A single alanine, exposed on a helix of pyridoxamine 5'-phosphate oxidase from Alphaproteobacteria, sat at the centre of this binding site. Its small side chain left room for a binder's aromatic rings, and charged residues lay around it. A 66-residue minibinder was modelled against this surface, and a script made each new design by mutating the best one so far, called the template. All structures and binding effects were predicted from computer models of the interface, and none was measured.

Target sequence: MPVCKNITEFTNLQNFLDHGWSGIIRGVADAKSPARHPTLATVSETNAPEIRTVVLRKANQKNSTIQIHTDKTSKKVRDLSINSNGALHIWLPKSRLQIRLNIIAKIQTGSDVKDLWDRVPERSRISYGTVPAPGTPIETPLAYQQPSNSERFAVLKCQVIKIELLHLGLHHIRAQFSASSDWKGTWLAP

Starting binder: MLTSDDFWDAYDEAGAKNLPAFLAALKRKGYDLSEEDLGVTEENFAESMSTEDGPLYQFYRRQFND

A model of the two together, with the target as the first chain:
């Protein structure tokens, strides 16, 4: 029955990869996109998985990088300083698309990030300076202060080394892409 | 008249780096926008949304998130 074909929108690997990147890039500009708030996984000093939501600030397909801003004293920064491997997960319900990234993170602080710090809106600078440090036990829910502190501003420059895409359309399709294969991609069983 | 969803649908059809395809997709959706209107060229399109300094990012913010 040639008229009743099972054609998926993403039967070309390069088109599928580009579709995934378009979804990631939307998170940079569109605050309402779920891609704005990916989940970041890190590995603790005890080899335990740790996860939290982060805010996507930059994404560049040409060099396969993303950027996240955070507090230098946070657990995610400590984890990444010991083990630079991380992962990001995004679920885009409108696209029915799961995006999984494997990353190598470089942590930048101090003078290297001064220009970026100068661009942080004043109202947002309180996110970088919480006292006591993020994750520290406190006696009551509001027993902390949020002075802005440029010395606490940290930038995670993440090199993406692998991407896995799962599209849950009429037919499920899954593929992976890696820097080591020059992003050429491979279909996977969903 | 241009909606955020139509913008991103067109951007997605272009494959994130093909400016002629992006312009054609916008035109098919009823939007007659030029490279000049969007602030982009074929040379800068691929990275034009990558950071807040990108010309297409600036267009998007002025259009939808002012």

Initially, the binder's W8, Y57 and Y60 gathered around that alanine, target A29, while Y11 and D12 lay against target S22. A binder loop rested M49 on target I25, paired the backbone of S50 with that of target A59, and offered E52 and D53 to target R119.

The first design changed S to D at position 50, Y to F at position 60 and R to S at position 61, which together were expected to hurt binding. In the loop, D50 hydrogen-bonded to target N60 but gave up serine's bonds to the backbone of target A59. That loss seemed the likeliest cause, since F60 kept tyrosine's packing and position 61 had no lasting contact either way.

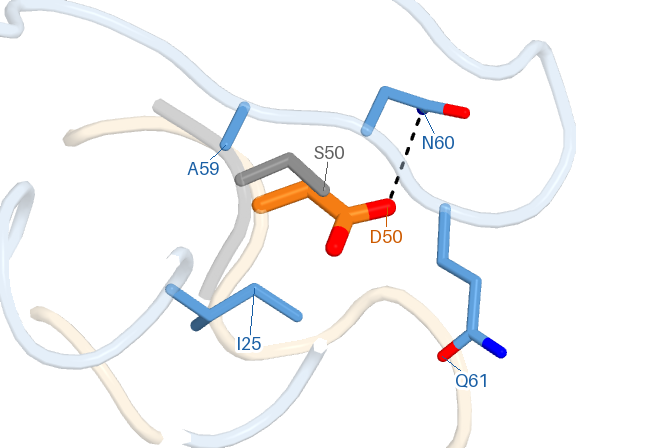
S to D at position 50 is shown near target I25, A59, N60 and Q61, with the old side chain gray, the new one orange and target residues blue. Throughout, dashed lines are the polar contacts of just the one model drawn; the description keeps to bonds found in a majority of the models.

Changing S to E at position 4, in the first helix, was expected to help, and this design became the template. Serine had only grazed target R26 and D30, and glutamate sat near the like charge of D30, which hardly explained a gain. The benefit may have been indirect: D12 replaced D5 as the salt-bridge partner of target R26, and W8 traded packing on target I25 for D30.

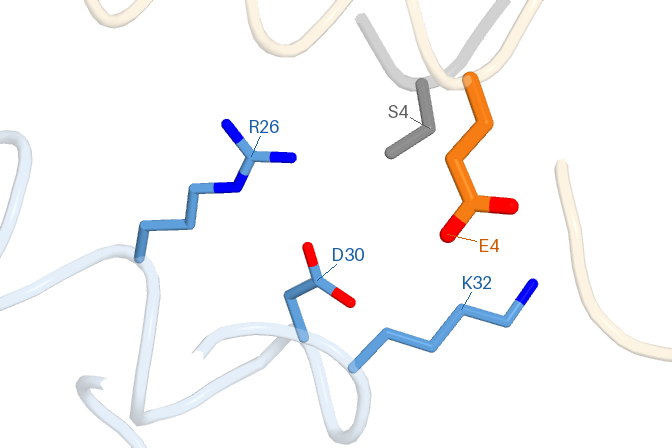
S to E at position 4 is shown with target R26, D30 and K32.

Next came Y to L at position 11, A to D at position 16 and T to D at position 51, a set expected to hurt badly. In the template, Y11 lay against target S22, A16 against target W21 and S22, and T51 against target K58. The mutant could not be placed reliably on the target, so no particular contact could be blamed.

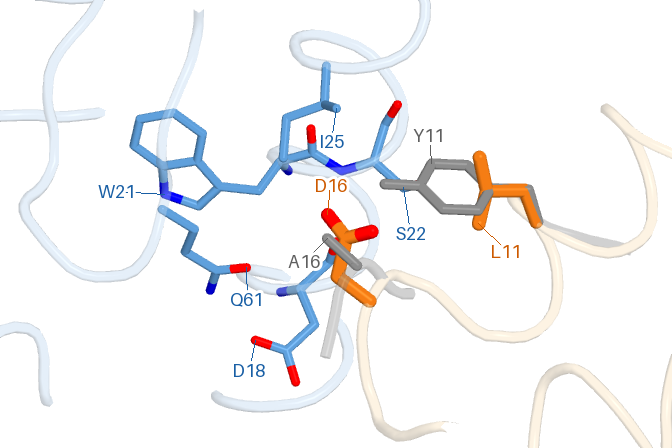
A to D at position 16 and Y to L at position 11 are laid onto the template's pose, near target D18, W21, S22 and I25.

Mutating K to R at position 29, L to F at position 38 and Q to K at position 63 was expected to hurt. None of these positions, in the second helix, a loop and the third helix, held steadily to the target before or after. M49 gained packing on target A29, but the contacts left the decline unexplained.

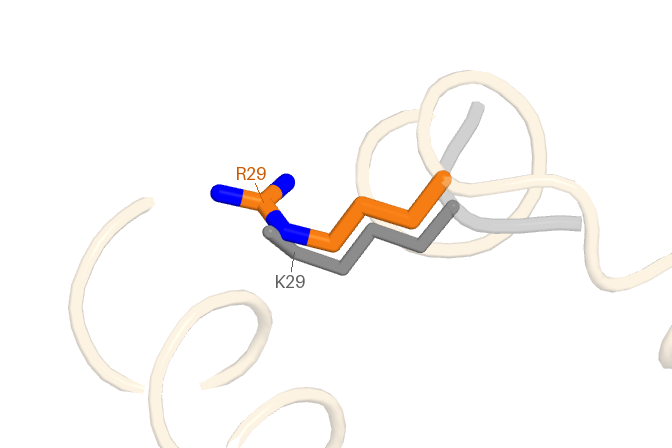
K to R at binder position 29 is shown with no target residue near enough to draw.

Pairing L to F at position 38 with S to G at position 50 was expected to help, and both mutations were carried forward. F38 still made no lasting contact. G50 kept the backbone pairing with target A59 while shedding serine's other contacts, and elsewhere E4 gained a salt bridge to target K32. Glycine's flexibility may have eased the loop's fit, although neither mutation was tested alone.

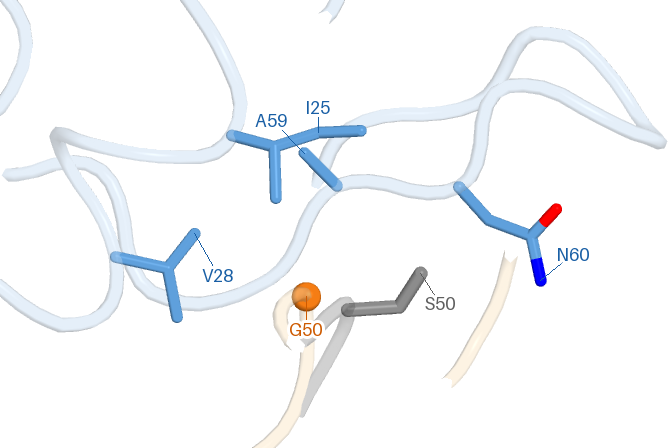
S to G at position 50 appears beside target I25, V28, A59 and N60.

A design with D to E at position 9 and A to L at position 16 was expected to hurt binding. Position 9 gained a salt bridge to target K5, while the larger leucine lay on target I25 and Q61 instead of W21 and S22. D12 lost its salt bridge to target R26, so the new contacts may have come at the cost of better ones.

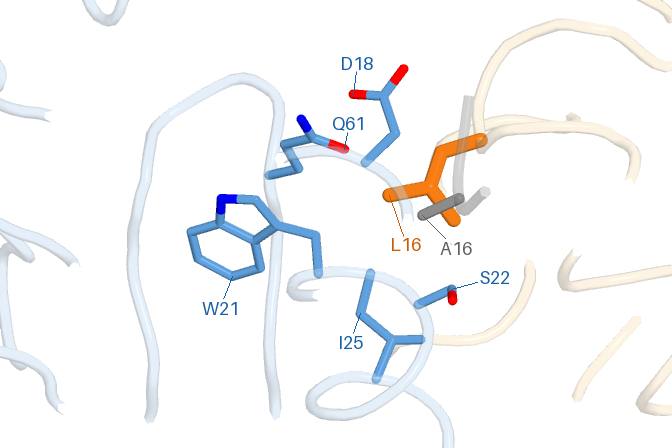
A to L at position 16 is shown among target W21, S22, I25 and Q61.

Combining E to D at position 4, Y to D at position 11 and A to L at position 16 was expected to hurt greatly. D4 kept the salt bridge to target K32, but D11 lost tyrosine's packing on target S22, and L16 only brushed that serine. The binder also shifted its pose, perhaps because it had lost support on this part of the target helix.

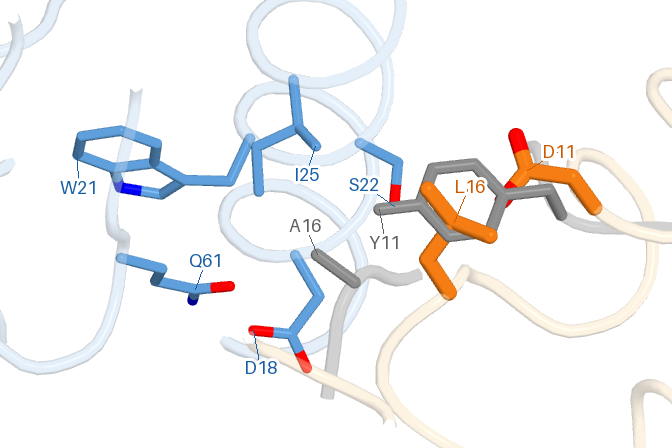
A to L at position 16 and Y to D at position 11 appear with target D18, W21, S22 and I25.

The next mutations, D to S at position 12, E to D at position 52 and Y to R at position 57, were expected to hurt. S12 lost the salt bridge to target R26, and the shorter D52 scarcely reached target R119. The binder's new R57 stayed on target A29 but left V28 and approached the positive charge of target R36. Each mutation plausibly worsened the charge match.

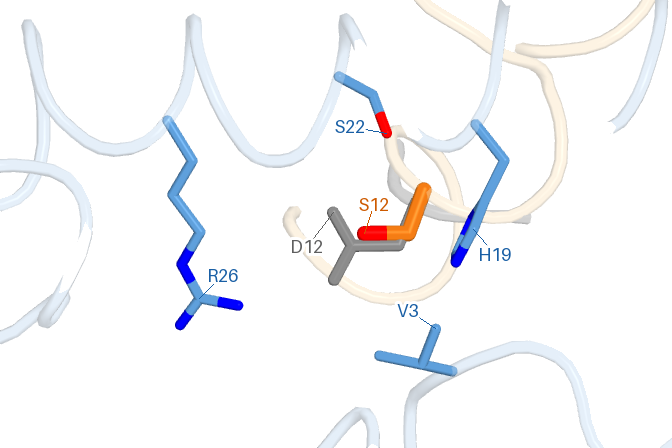
D to S at position 12 is shown with target H19, S22 and R26.

Glutamine went into two places, W to Q at position 8 and D to Q at position 53, and the pair was expected to hurt severely. Q8 hydrogen-bonded to target D30 and K94 but no longer covered target A29 as the broad tryptophan ring had. Neutral Q53 lost the salt bridge to target R119. New polar contacts apparently could not make up for these losses.

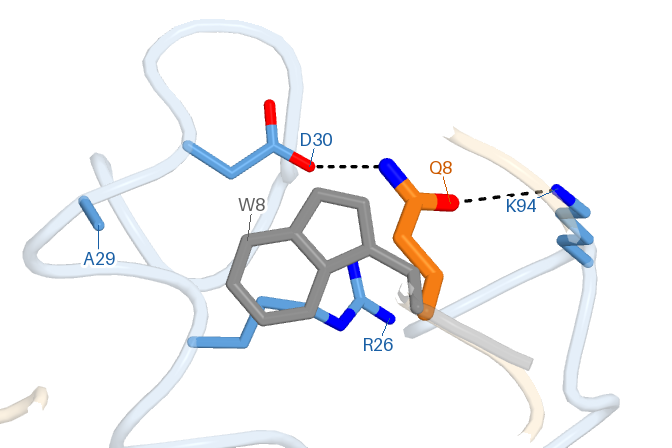
W to Q at position 8 appears beside target R26, A29, D30 and K94.

Within the loop, G to S at position 50 and E to P at position 52 were expected to hurt a great deal. Serine recovered its original contacts with target A59 and N60. Proline gave up glutamate's packing and salt bridge with target R119 and only skimmed target R57. Lost charge and a stiffer backbone were plausible causes, though serine's return may also have contributed.

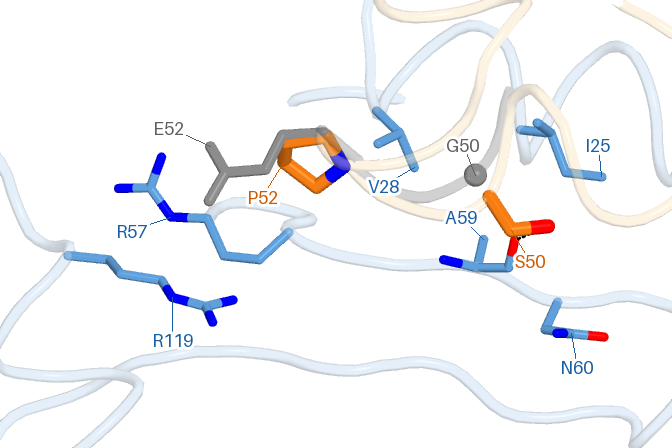
G to S at position 50 and E to P at position 52 are shown with target R57, A59, N60 and R119.

On its own, T to N at position 51 was expected to make little difference, and the template stayed. Threonine had lightly touched target V28 and K58, whereas asparagine settled against K58. That closer contact seemed to add little.

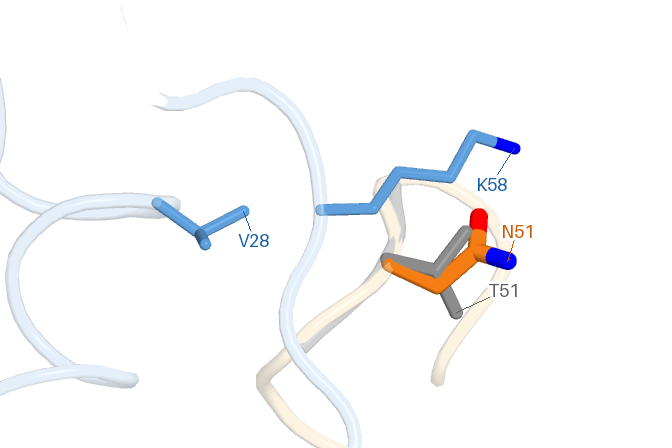
T to N at position 51 appears next to target V28 and K58.

Replacing two tyrosines, Y to I at position 11 and Y to R at position 60, was expected to hurt sharply. Y11 had rested on target S22, and Y60 on target A29 and D30. No dependable pose emerged without them, which suggested that at least one ring helped seat the binder.

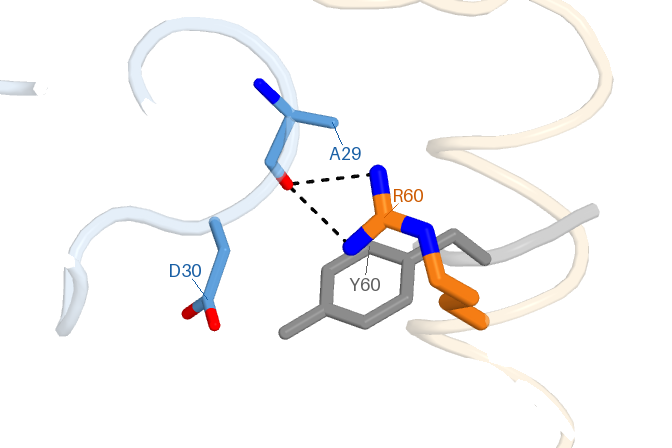
Y to R at position 60 is shown with target A29 and D30.

Another design brought together A to S at position 16, M to L at position 49 and T to N at position 51. It was expected to help and became the template. Where alanine had packed on target S22, serine added hydrogen bonds, and Y11 gained one to that residue's backbone. Branched L49 touched target A29 as well as I25, and N51 lay on target K58. Since N51 alone had been neutral, the other mutations probably mattered more.

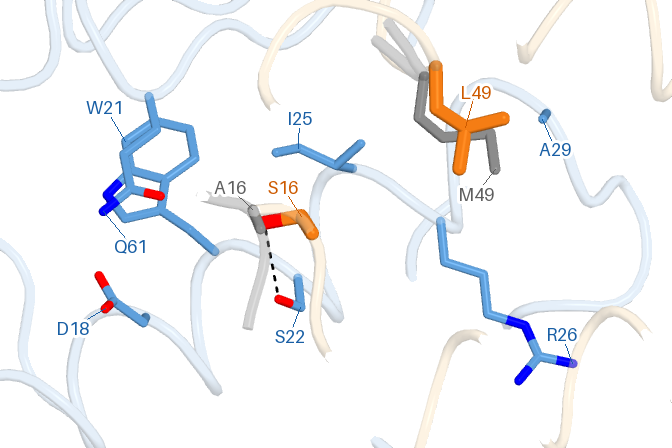
A to S at position 16 and M to L at position 49 appear with target W21, S22, I25 and A29.

Changing L to I at position 49, D to V at position 53 and Y to F at position 60 was expected to hurt substantially. I49 kept target A29 but lost I25, and V53 could not form aspartate's salt bridge with target R119. F60 packed as tyrosine had, so the loop mutations were the likelier culprits. The hydrogen bonds to target S22 also disappeared.

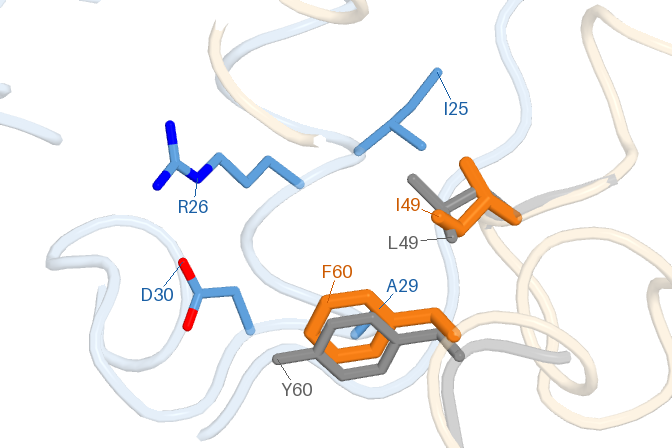
L to I at position 49 and Y to F at position 60 are shown near target I25, R26, A29 and D30.

The single mutation S to D at position 16 was expected to hurt heavily. Aspartate kept the backbone's hydrogen bond to target S22, but its side chain lost serine's bond and lay against hydrophobic target I25. Y11 lost its hydrogen bond too. A negative charge probably fitted poorly between that isoleucine and acidic target D18.

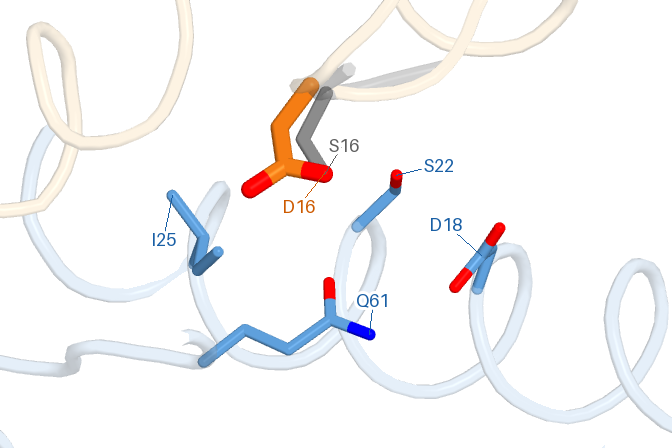
S to D at position 16 appears among target D18, S22, I25 and Q61.

Reverting L to M at position 49 was expected to hurt. Methionine held on to target I25 but lost A29, and both Y11 and S16 lost their hydrogen bonds to target S22. This isolated a benefit from leucine, whose shape may have let it span both hydrophobic residues as neither methionine nor isoleucine did.

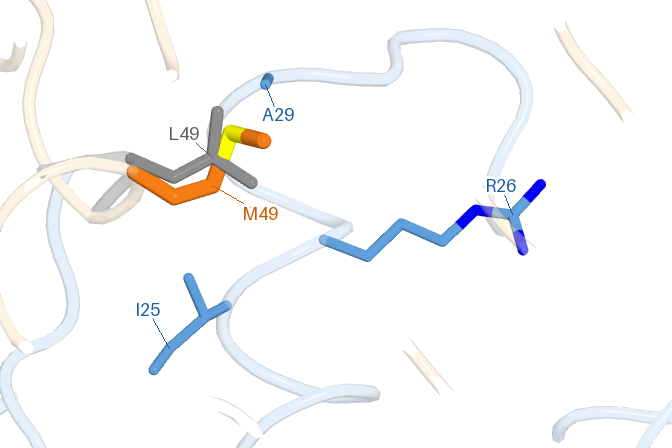
L to M at position 49 is shown beside target I25, R26 and A29.

In the first helix, D to Q at position 12 was expected neither to help nor to hurt appreciably, so the template was kept. Glutamine replaced the salt bridge to target R26 with hydrogen bonds to target R26 and S95. The hydrogen bonds to target S22 were lost, but S16 found target D18, W21 and Q61, and the exchanges seemed to balance.

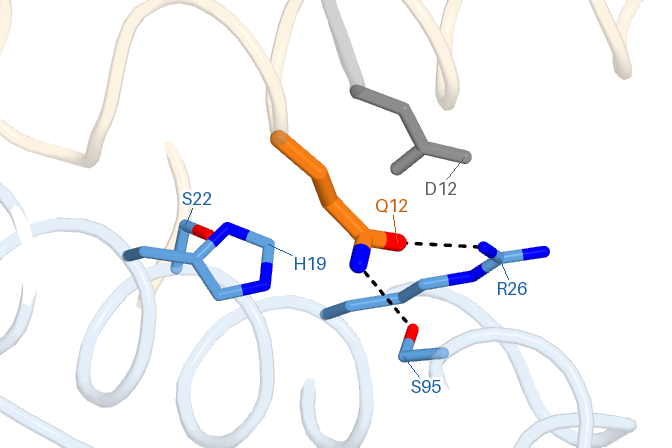
D to Q at position 12 appears with target H19, S22, R26 and S95.

The best design overall was the one that introduced S16, L49 and N51 on top of E4, F38 and G50. It was predicted to bind far better than the starting binder, with a confidently modelled interface.

Final binder: MLTEDDFWDAYDEAGSKNLPAFLAALKRKGYDLSEEDFGVTEENFAESLGNEDGPLYQFYRRQFND

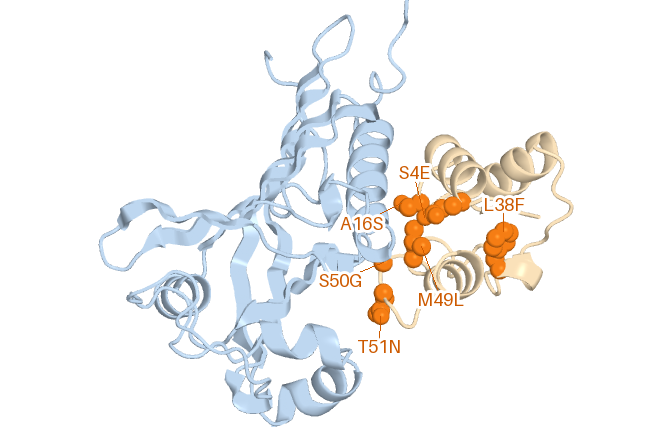
The final complex is shown with the target pale blue, the binder pale orange and the side chains that differ from the start as orange spheres.

The predictions favored a binder that covered the target helix around I25 and A29 with hydrophobic side chains: aromatic rings at positions 8, 57 and 60, and leucine at 49. Beside target S22, they favored tyrosine at 11 and a small, uncharged residue at 16. The evidence for leucine was direct, while the rings were only ever changed alongside other positions.

Around that core, the preferred loop used glycine at 50 to pair with the backbone of target A59, and acids at 52 and 53 to meet target R119. Position 51 accepted threonine or asparagine, and position 12 could face target R26 with aspartate or glutamine. The changes to avoid, by these predictions, were bulk or negative charge at 16, nonaromatic replacements for the interface rings, and loop mutations that let go of target A59 or R119.